Client: Which surface of the target does this minibinder cover? The target is the bacterial UPF0250 protein EV695_4011.

Target sequence: MTVQDEETLIEFPCEFPVKVMGAAIPEFHSAVDKIVKTHDPEYNPDQTKQNTSKTGKYVSLTLTIHAKDKPQLDALYQDLTNHELVVWAL

Starting binder: QLYKATRLTFEILLVKELDENGELKWSLKKFEVPIEEVEIESPSIRRDDNEELYDSDDGIYIRFSLEIPGASKKVVEEHIERLYNAILNFVSR

Predicted complex (target, then binder):
């Protein structure tokens, strides 16, 4: 039995919310968009929710990802987390 | 129908503090993850719309929740560890 069979009830394909935080600068938005489009050609930025910090220095984005399988999601998380402008992704 | 899920509430505080060399750098001051069992209306992983994100010249505070239907202890620990490691990577920059 695999870990997947015991761990979650996630059924692919699905719309999966990914939260990513970084500096509120155009370069952060551009980096996130580029990474996400590489992994999710159906990504619609109009569905992305944004929460900006009190001073405006930081932003948290909640991305709606059309996730076809777990390897795709894992690759997306890895690329986001590896980017220098990203504080974290979850 | 209601589904059993595990809710993780992440509470994170980053602060700028003087290091051993007298230089200001980010450090992780609080990383707490209360865990509770809840019933939700969807079998999907969900995020709470009530995210709090505050900052100052020397601090960043964020609080948010993640609800995981049917999660084992292992999956819960994996989510906590992934976020913790991401934050450690950030403060080490």
């Amino acid at each position: 039995m695999t870990v997947q069979d015991e761990e979650t009830l996630i059924e692919f394909p699905c719309e999966f919310p990914v939260k990513v935080m970084g500096a509120a600068i155009p370069e952060f938005h551009s980096a996130v968009d580029k990474i996400v489009k590489t992994h999710d050609p159906e990504y619609n930025p109009d569905q992305t929710k944004q929460n900006t910090s009190k001073t405006g220095k930081y932003v948290s984005l909640t991305l709606t990802i059309h996730a076809k399988d777990k390897p795709q999601l894992d690759a997306l998380y890895q690329d986001l987390t590896n980017h220098e402008l990203v504080v974290w992704a979850l | 129908q209601l589904y059993k899920a595990t809710r993780l509430t992440f509470e994170i505080l980053l602060v700028k503090e003087l290091d051993e060399n007298g230089e200001l750098k980010w450090s992780l001051k609080k990383f707490e993850v209360p865990i509770e069992e809840v019933e939700i209306e969807s079998p999907s992983i969900r995020r709470d719309d009530n995210e709090e994100l505050y900052d100052s010249d020397d601090g960043i505070y964020i609080r948010f929740s993640l609800e995981i239907p049917g999660a084992s202890k292992k999956v819960v620990e994996e989510h906590i560890e992934r976020l913790y490691n991401a934050i450690l990577n950030f403060v080490s920059r």

Consultant: Mostly its strands, including a hydrophobic patch at Trp88 and Leu90 and the stretch from Phe16 to Met21, plus the loop from Ser53 to Lys57. All structures and binding outcomes here are computed, not measured.

Client: What does p.Leu53Gln + p.Phe90Asp do to binding?

Consultant: It weakens predicted binding, so the starting design stays. Binder Leu53 rests against target Met21, Asn51, Ser53 and Val59, whereas glutamine only grazes that area. Binder position 90 trades target Val87 for Thr81. Both mutations replace hydrophobic side chains with polar ones, and either could be responsible.

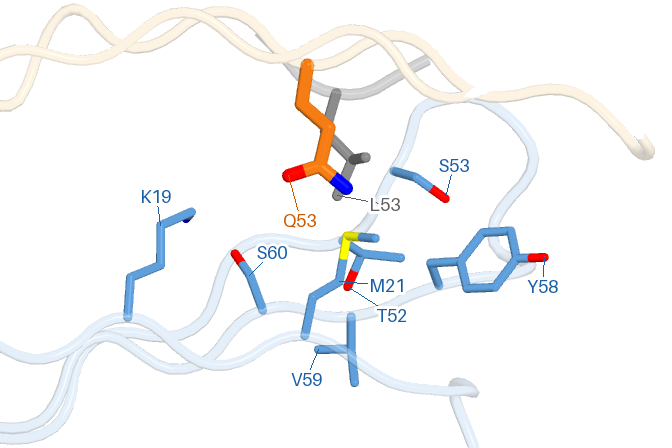
Mutation p.Leu53Gln near target Met21, Ser53 and Val59, with the old side chain gray, the new one orange and target residues blue. These views use one predicted model apiece and draw its polar contacts as dashes; the description keeps to bonds found in a majority of the models.

Client: Is p.Ile45Tyr + p.Gly70Asn worth pursuing?

Consultant: Yes, it is predicted to bind better and becomes the best design so far. Binder Tyr45 keeps isoleucine's contacts with target Ile10 and Phe16 and also reaches Pro17, while binder Asn70 just brushes target Leu9. Aromatic rings pack well against proline, though neither mutation is tested alone.

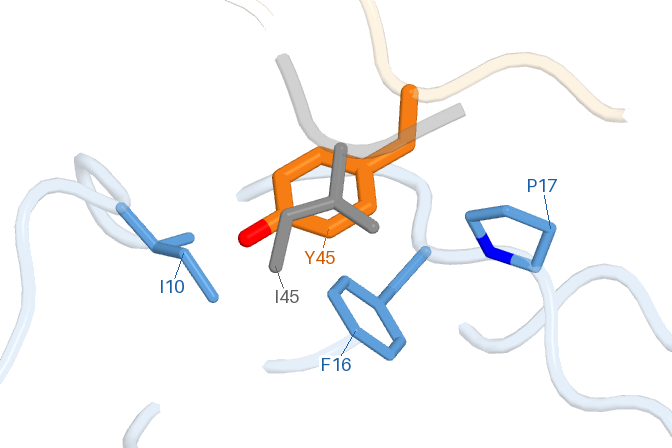
Mutation p.Ile45Tyr with target Ile10, Phe16 and Pro17.

Client: Were that design to carry p.Asp55Phe + p.Phe64Trp + p.Ala71Met, how would it fare?

Consultant: Far worse, by prediction. Binder Asp55 hydrogen-bonds to target Ser53 and Thr55, which phenylalanine's ring cannot do. Binder position 64 also loses target Trp88, and the new contact between binder Met71 and target Ile10 apparently cannot compensate.

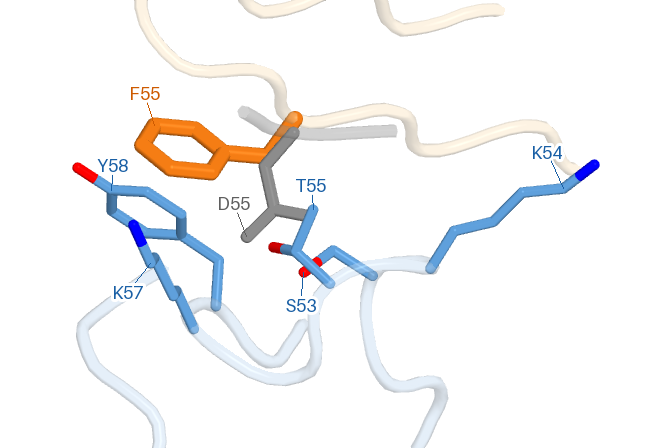
Mutation p.Asp55Phe with target Ser53, Thr55 and Tyr58.

Client: What does p.Arg47Phe do to binding?

Consultant: It greatly strengthens predicted binding and is carried forward. Binder Arg47, in a loop, holds a positive charge close to target Lys19. Phenylalanine instead lies against target Pro17, Val18, Lys19 and Leu90. The gain probably combines relief from repulsion with new nonpolar packing.

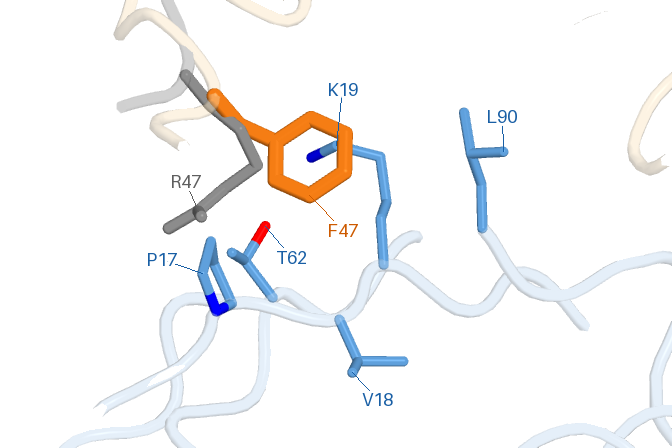
Mutation p.Arg47Phe with target Pro17, Val18, Lys19 and Leu90.

Client: Is p.Phe47Tyr worth pursuing from there?

Consultant: Not for binding, which is predicted to be about unchanged, so Phe47 stays. Tyrosine still covers target Pro17, Val18 and Lys19, and exchanges packing against Leu90 for a hydrogen bond to its backbone. The shared ring seems to be what matters.

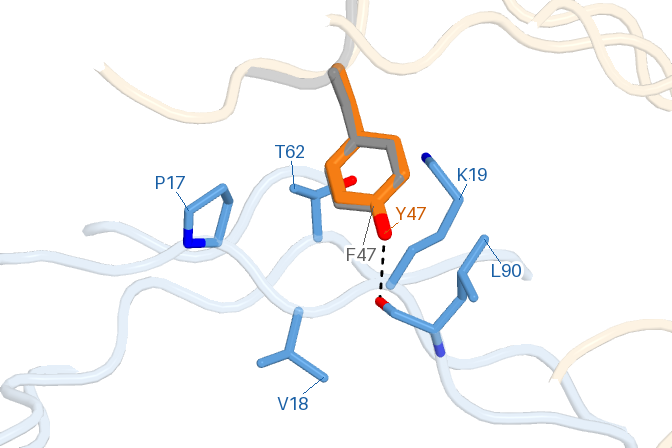
Mutation p.Phe47Tyr with target Pro17, Lys19 and Leu90.

Client: How would p.Ile62Gln fare against the best design so far?

Consultant: Likely on par, and it is not kept. Both side chains touch target Trp88, and glutamine adds a hydrogen bond to it. That bond may only repay the cost of taking an amide out of water.

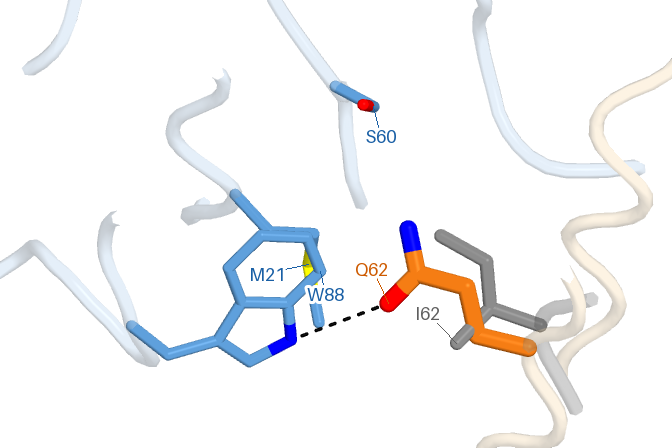
Mutation p.Ile62Gln with target Met21, Ser60 and Trp88.

Client: What does p.Phe64Asp + p.Ser72Asp + p.Lys74Arg do?

Consultant: It weakens modelled binding. Binder Phe64 spans target Lys19, Trp88 and Leu90, while aspartate offers only a salt bridge to Lys19. Binder positions 72 and 74 both leave target Glu6, with Asp72 bonding to the backbone of target Leu9. Uncovering the hydrophobic patch is a plausible cause, though not isolated.

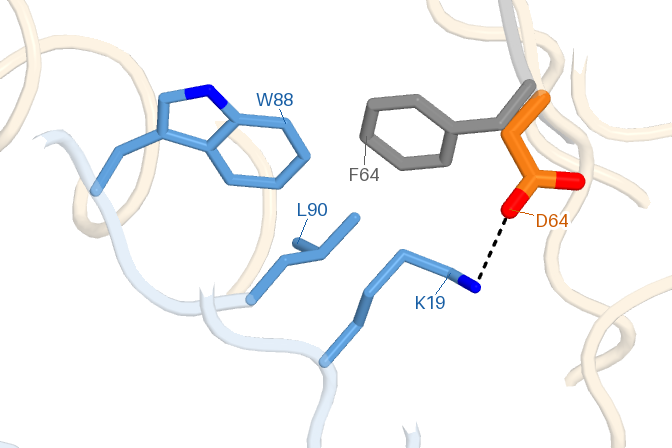
Mutation p.Phe64Asp with target Lys19, Trp88 and Leu90.

Client: Is p.Asp55Tyr + p.Glu78His worth pursuing?

Consultant: No, it is expected to bind far worse. Binder Tyr55 still hydrogen-bonds to target Ser53 and Thr55 and touches more of their loop, and binder position 78 loses only glancing contacts. The contacts don't explain the drop; perhaps this lysine-bearing loop prefers a small, negative partner.

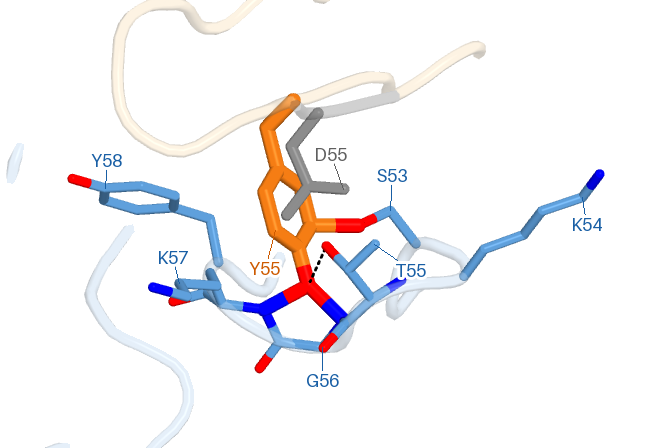
Mutation p.Asp55Tyr with target residues Ser53 through Tyr58.

Client: Were the binder to carry p.Arg46Ile + p.Leu53Gln + p.Phe64Val, how would it fare?

Consultant: Likely worse than the best design so far. Binder Gln53 now hydrogen-bonds to target Ser60 and the Asn51 backbone but gives up Val59. Binder Val64 keeps target Lys19 yet loses Trp88 and Leu90, echoing the aspartate trial. Binder position 46 has little contact to lose.

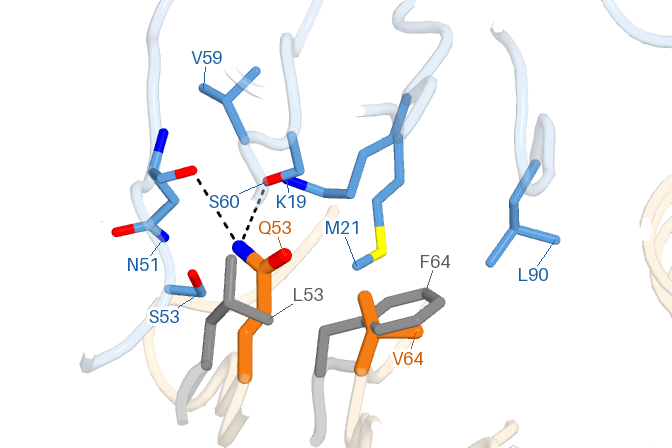
Mutations p.Leu53Gln + p.Phe64Val with target Lys19, Asn51, Ser60 and Leu90.

Client: What does p.Pro34Lys + p.Leu83Ala do to binding?

Consultant: It lowers predicted affinity. Binder position 34 has no lasting target contact either way. Leu83, on the binder's helix, touches target Trp88 and Leu90, while alanine reaches only Leu90. Binder Phe10 and Phe47 also lose target Leu90, suggesting that the whole hydrophobic cluster loosens.

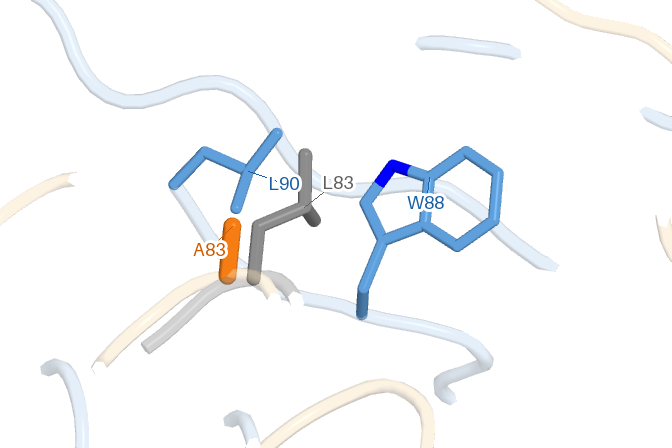
Mutation p.Leu83Ala with target Trp88 and Leu90.

Client: Is p.Phe47Tyr + p.Leu53Phe + p.Ile60Leu worth pursuing?

Consultant: Not for binding; the prediction is about level. Binder Phe53 extends leucine's contacts to target Met21, Tyr58 and Ser60, while binder position 60 loses target Met21. Binder Tyr47 again bonds to the backbone of target Leu90. Gains and losses may cancel, or each may be small.

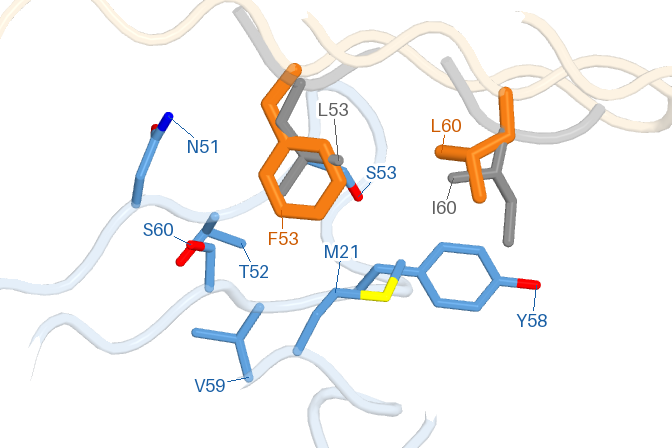
Mutations p.Leu53Phe + p.Ile60Leu with target Met21, Tyr58 and Ser60.

Client: How would the binder fare with p.Leu53Phe + p.Glu78Trp + p.Arg82Leu?

Consultant: Likely better, making this the best design so far. Binder Phe53 again spreads widely. Where binder Glu78 hardly meets the target, tryptophan reaches target Thr8, Ile10, Phe16, Lys70 and Tyr77. Binder Leu82 keeps target Tyr77 and adds Leu90. A more hydrophobic helix face probably suits this surface, but the three mutations share the credit.

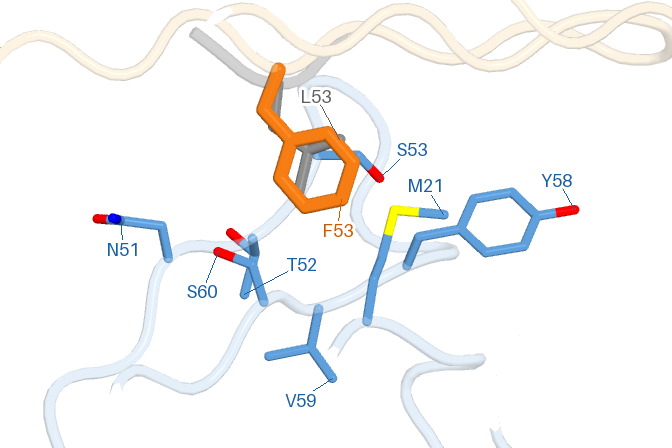
Mutation p.Leu53Phe with target Met21, Asn51, Tyr58 and Val59.

Client: What does p.Leu14Trp + p.Tyr45Glu + p.Leu82Trp do?

Consultant: It sharply weakens predicted binding. Glutamate at binder position 45 loses target Phe16 and Pro17. Binder Trp82 leaves target Tyr77 and Leu90 for Met1 and the Ala89 backbone, while binder Trp14 picks up target Met21. Lost ring packing and excess bulk could both contribute.

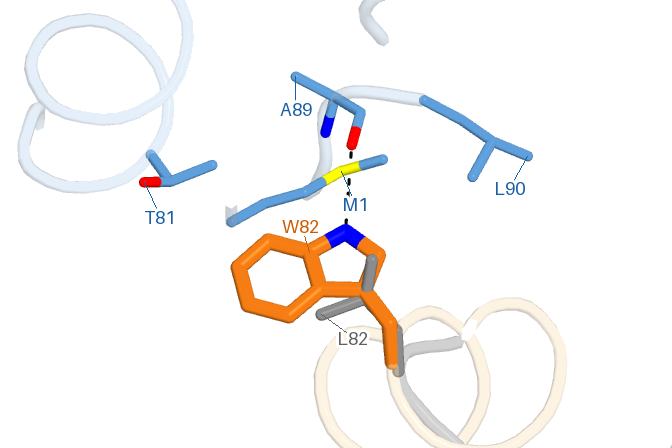
Mutation p.Leu82Trp with target Met1, Ala89 and Leu90, the old binder laid onto the new pose.

Client: Is p.Phe53Leu + p.Ala86Ser worth pursuing?

Consultant: Not for binding, which holds steady in the prediction. Binder Leu53 keeps target Ser53 and Val59 but sheds the ring's wider contacts. Binder Ser86 stays against target Trp88 and adds hydrogen bonds to Thr81 and the Ala89 backbone. Unless serine masks a loss, leucine serves about as well as phenylalanine.

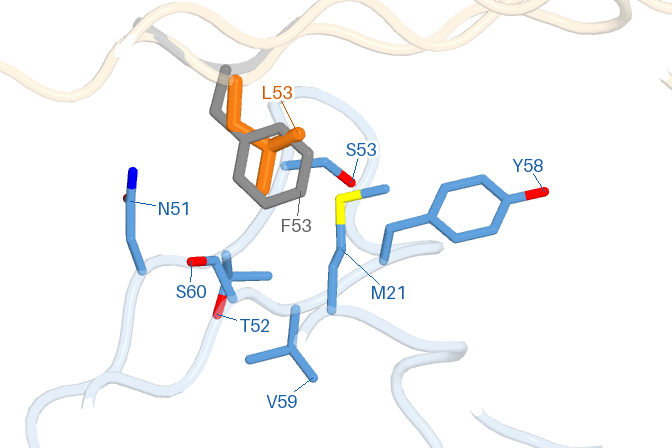
Mutation p.Phe53Leu with target Met21, Ser53 and Val59.

Client: Were the binder to carry p.Glu51Met + p.Ile60Leu + p.Ile87Val, how would it fare?

Consultant: Likely worse. Binder Glu51 forms a salt bridge with target Lys19 and a hydrogen bond with Ser60, and methionine loses both. The other two positions keep their partners, which points toward position 51, although the binder also loses bonds to target Lys57.

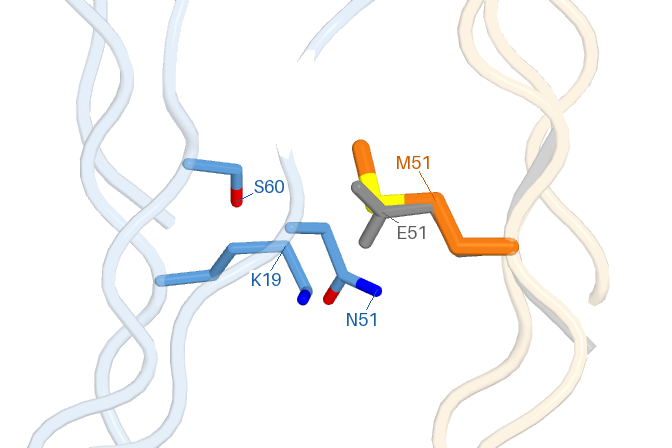
Mutation p.Glu51Met with target Lys19, Asn51 and Ser60.

Client: What does p.Phe47Tyr + p.Ala86Ser do to binding?

Consultant: Nothing notable is predicted, so neither is kept. Binder Tyr47 bonds to the backbone of target Leu90 but loses Val18, and binder Ser86 again bonds to target Thr81 and Ala89. These hydroxyls may simply exchange bonds to water for bonds to protein.

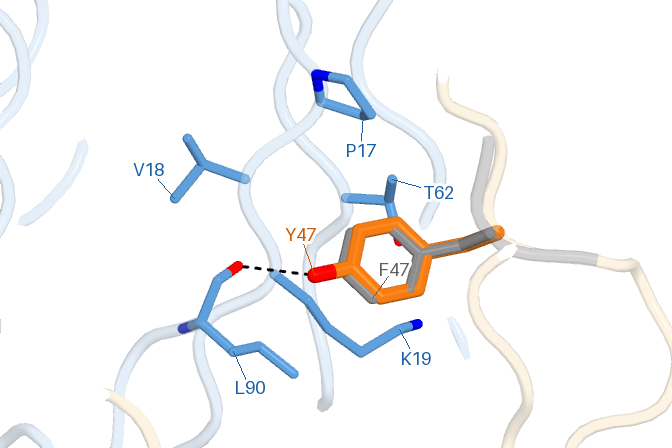
Mutation p.Phe47Tyr with target Val18, Thr62 and Leu90.

Client: Is p.Asp57Gln worth pursuing?

Consultant: Not for binding; computed affinity stays about the same. Binder Asp57 has a salt bridge with target Lys57, while glutamine makes no stable contact. That bridge seems dispensable, perhaps because water screens it.

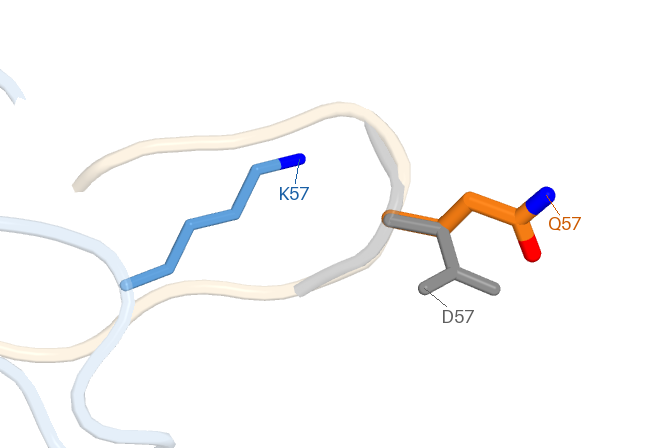
Mutation p.Asp57Gln with target Lys57.

Client: How would p.Asp55Leu fare against the best design so far?

Consultant: Far worse, by prediction. Binder Asp55 hydrogen-bonds to the side chains of target Ser53 and Thr55 and the backbone of Lys54, Thr55 and Lys57. Leucine, similar in size but nonpolar, touches only target Tyr58. This lone mutation isolates position 55 and suggests that the carboxylate anchors the loop.

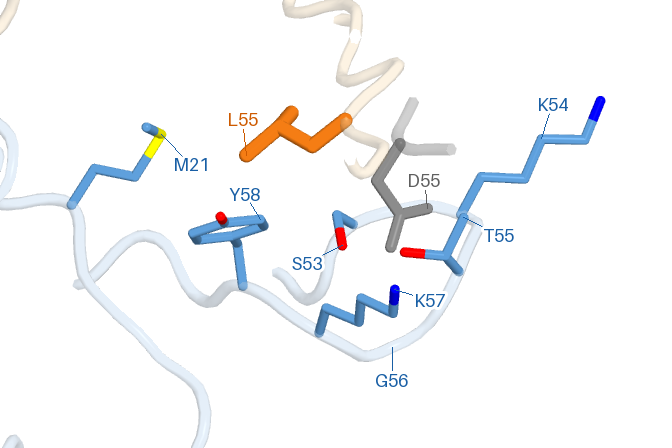
Mutation p.Asp55Leu with target Ser53, Thr55, Lys57 and Tyr58.

Client: Which design is best overall?

Consultant: The one carrying p.Ile45Tyr + p.Arg47Phe + p.Leu53Phe + p.Gly70Asn + p.Glu78Trp + p.Arg82Leu. It is predicted to bind far better than the start, with a confidently modelled interface.

Final binder: QLYKATRLTFEILLVKELDENGELKWSLKKFEVPIEEVEIESPSYRFDDNEEFYDSDDGIYIRFSLEIPNASKKVVEWHIELLYNAILNFVSR

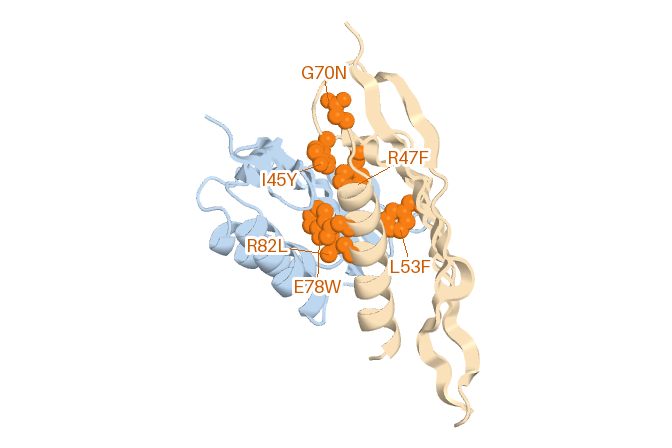
The final complex, with the target pale blue, the binder pale orange and side chains that differ from the start as orange spheres.

Client: So what does this target want from a binder?

Consultant: The predictions most clearly favor aspartate at binder position 55, facing the target's Ser53 to Lys57 loop, and phenylalanine or tyrosine at binder position 47, beside target Pro17 and Lys19.

Less directly, combined mutations favor binder Phe64 and Leu83 over target Trp88 and Leu90, binder Tyr45 against target Phe16 and Pro17, and binder Trp78 and Leu82 around target Tyr77. They also support leucine or phenylalanine at binder position 53, and binder Glu51 paired with target Lys19.

They argue against replacing binder Asp55 with a hydrophobic or aromatic residue, putting a positive charge beside target Lys19, or shrinking binder Phe64 or Leu83. Extra hydrogen bonds from binder positions 47, 62 and 86 bring no evident predicted gain.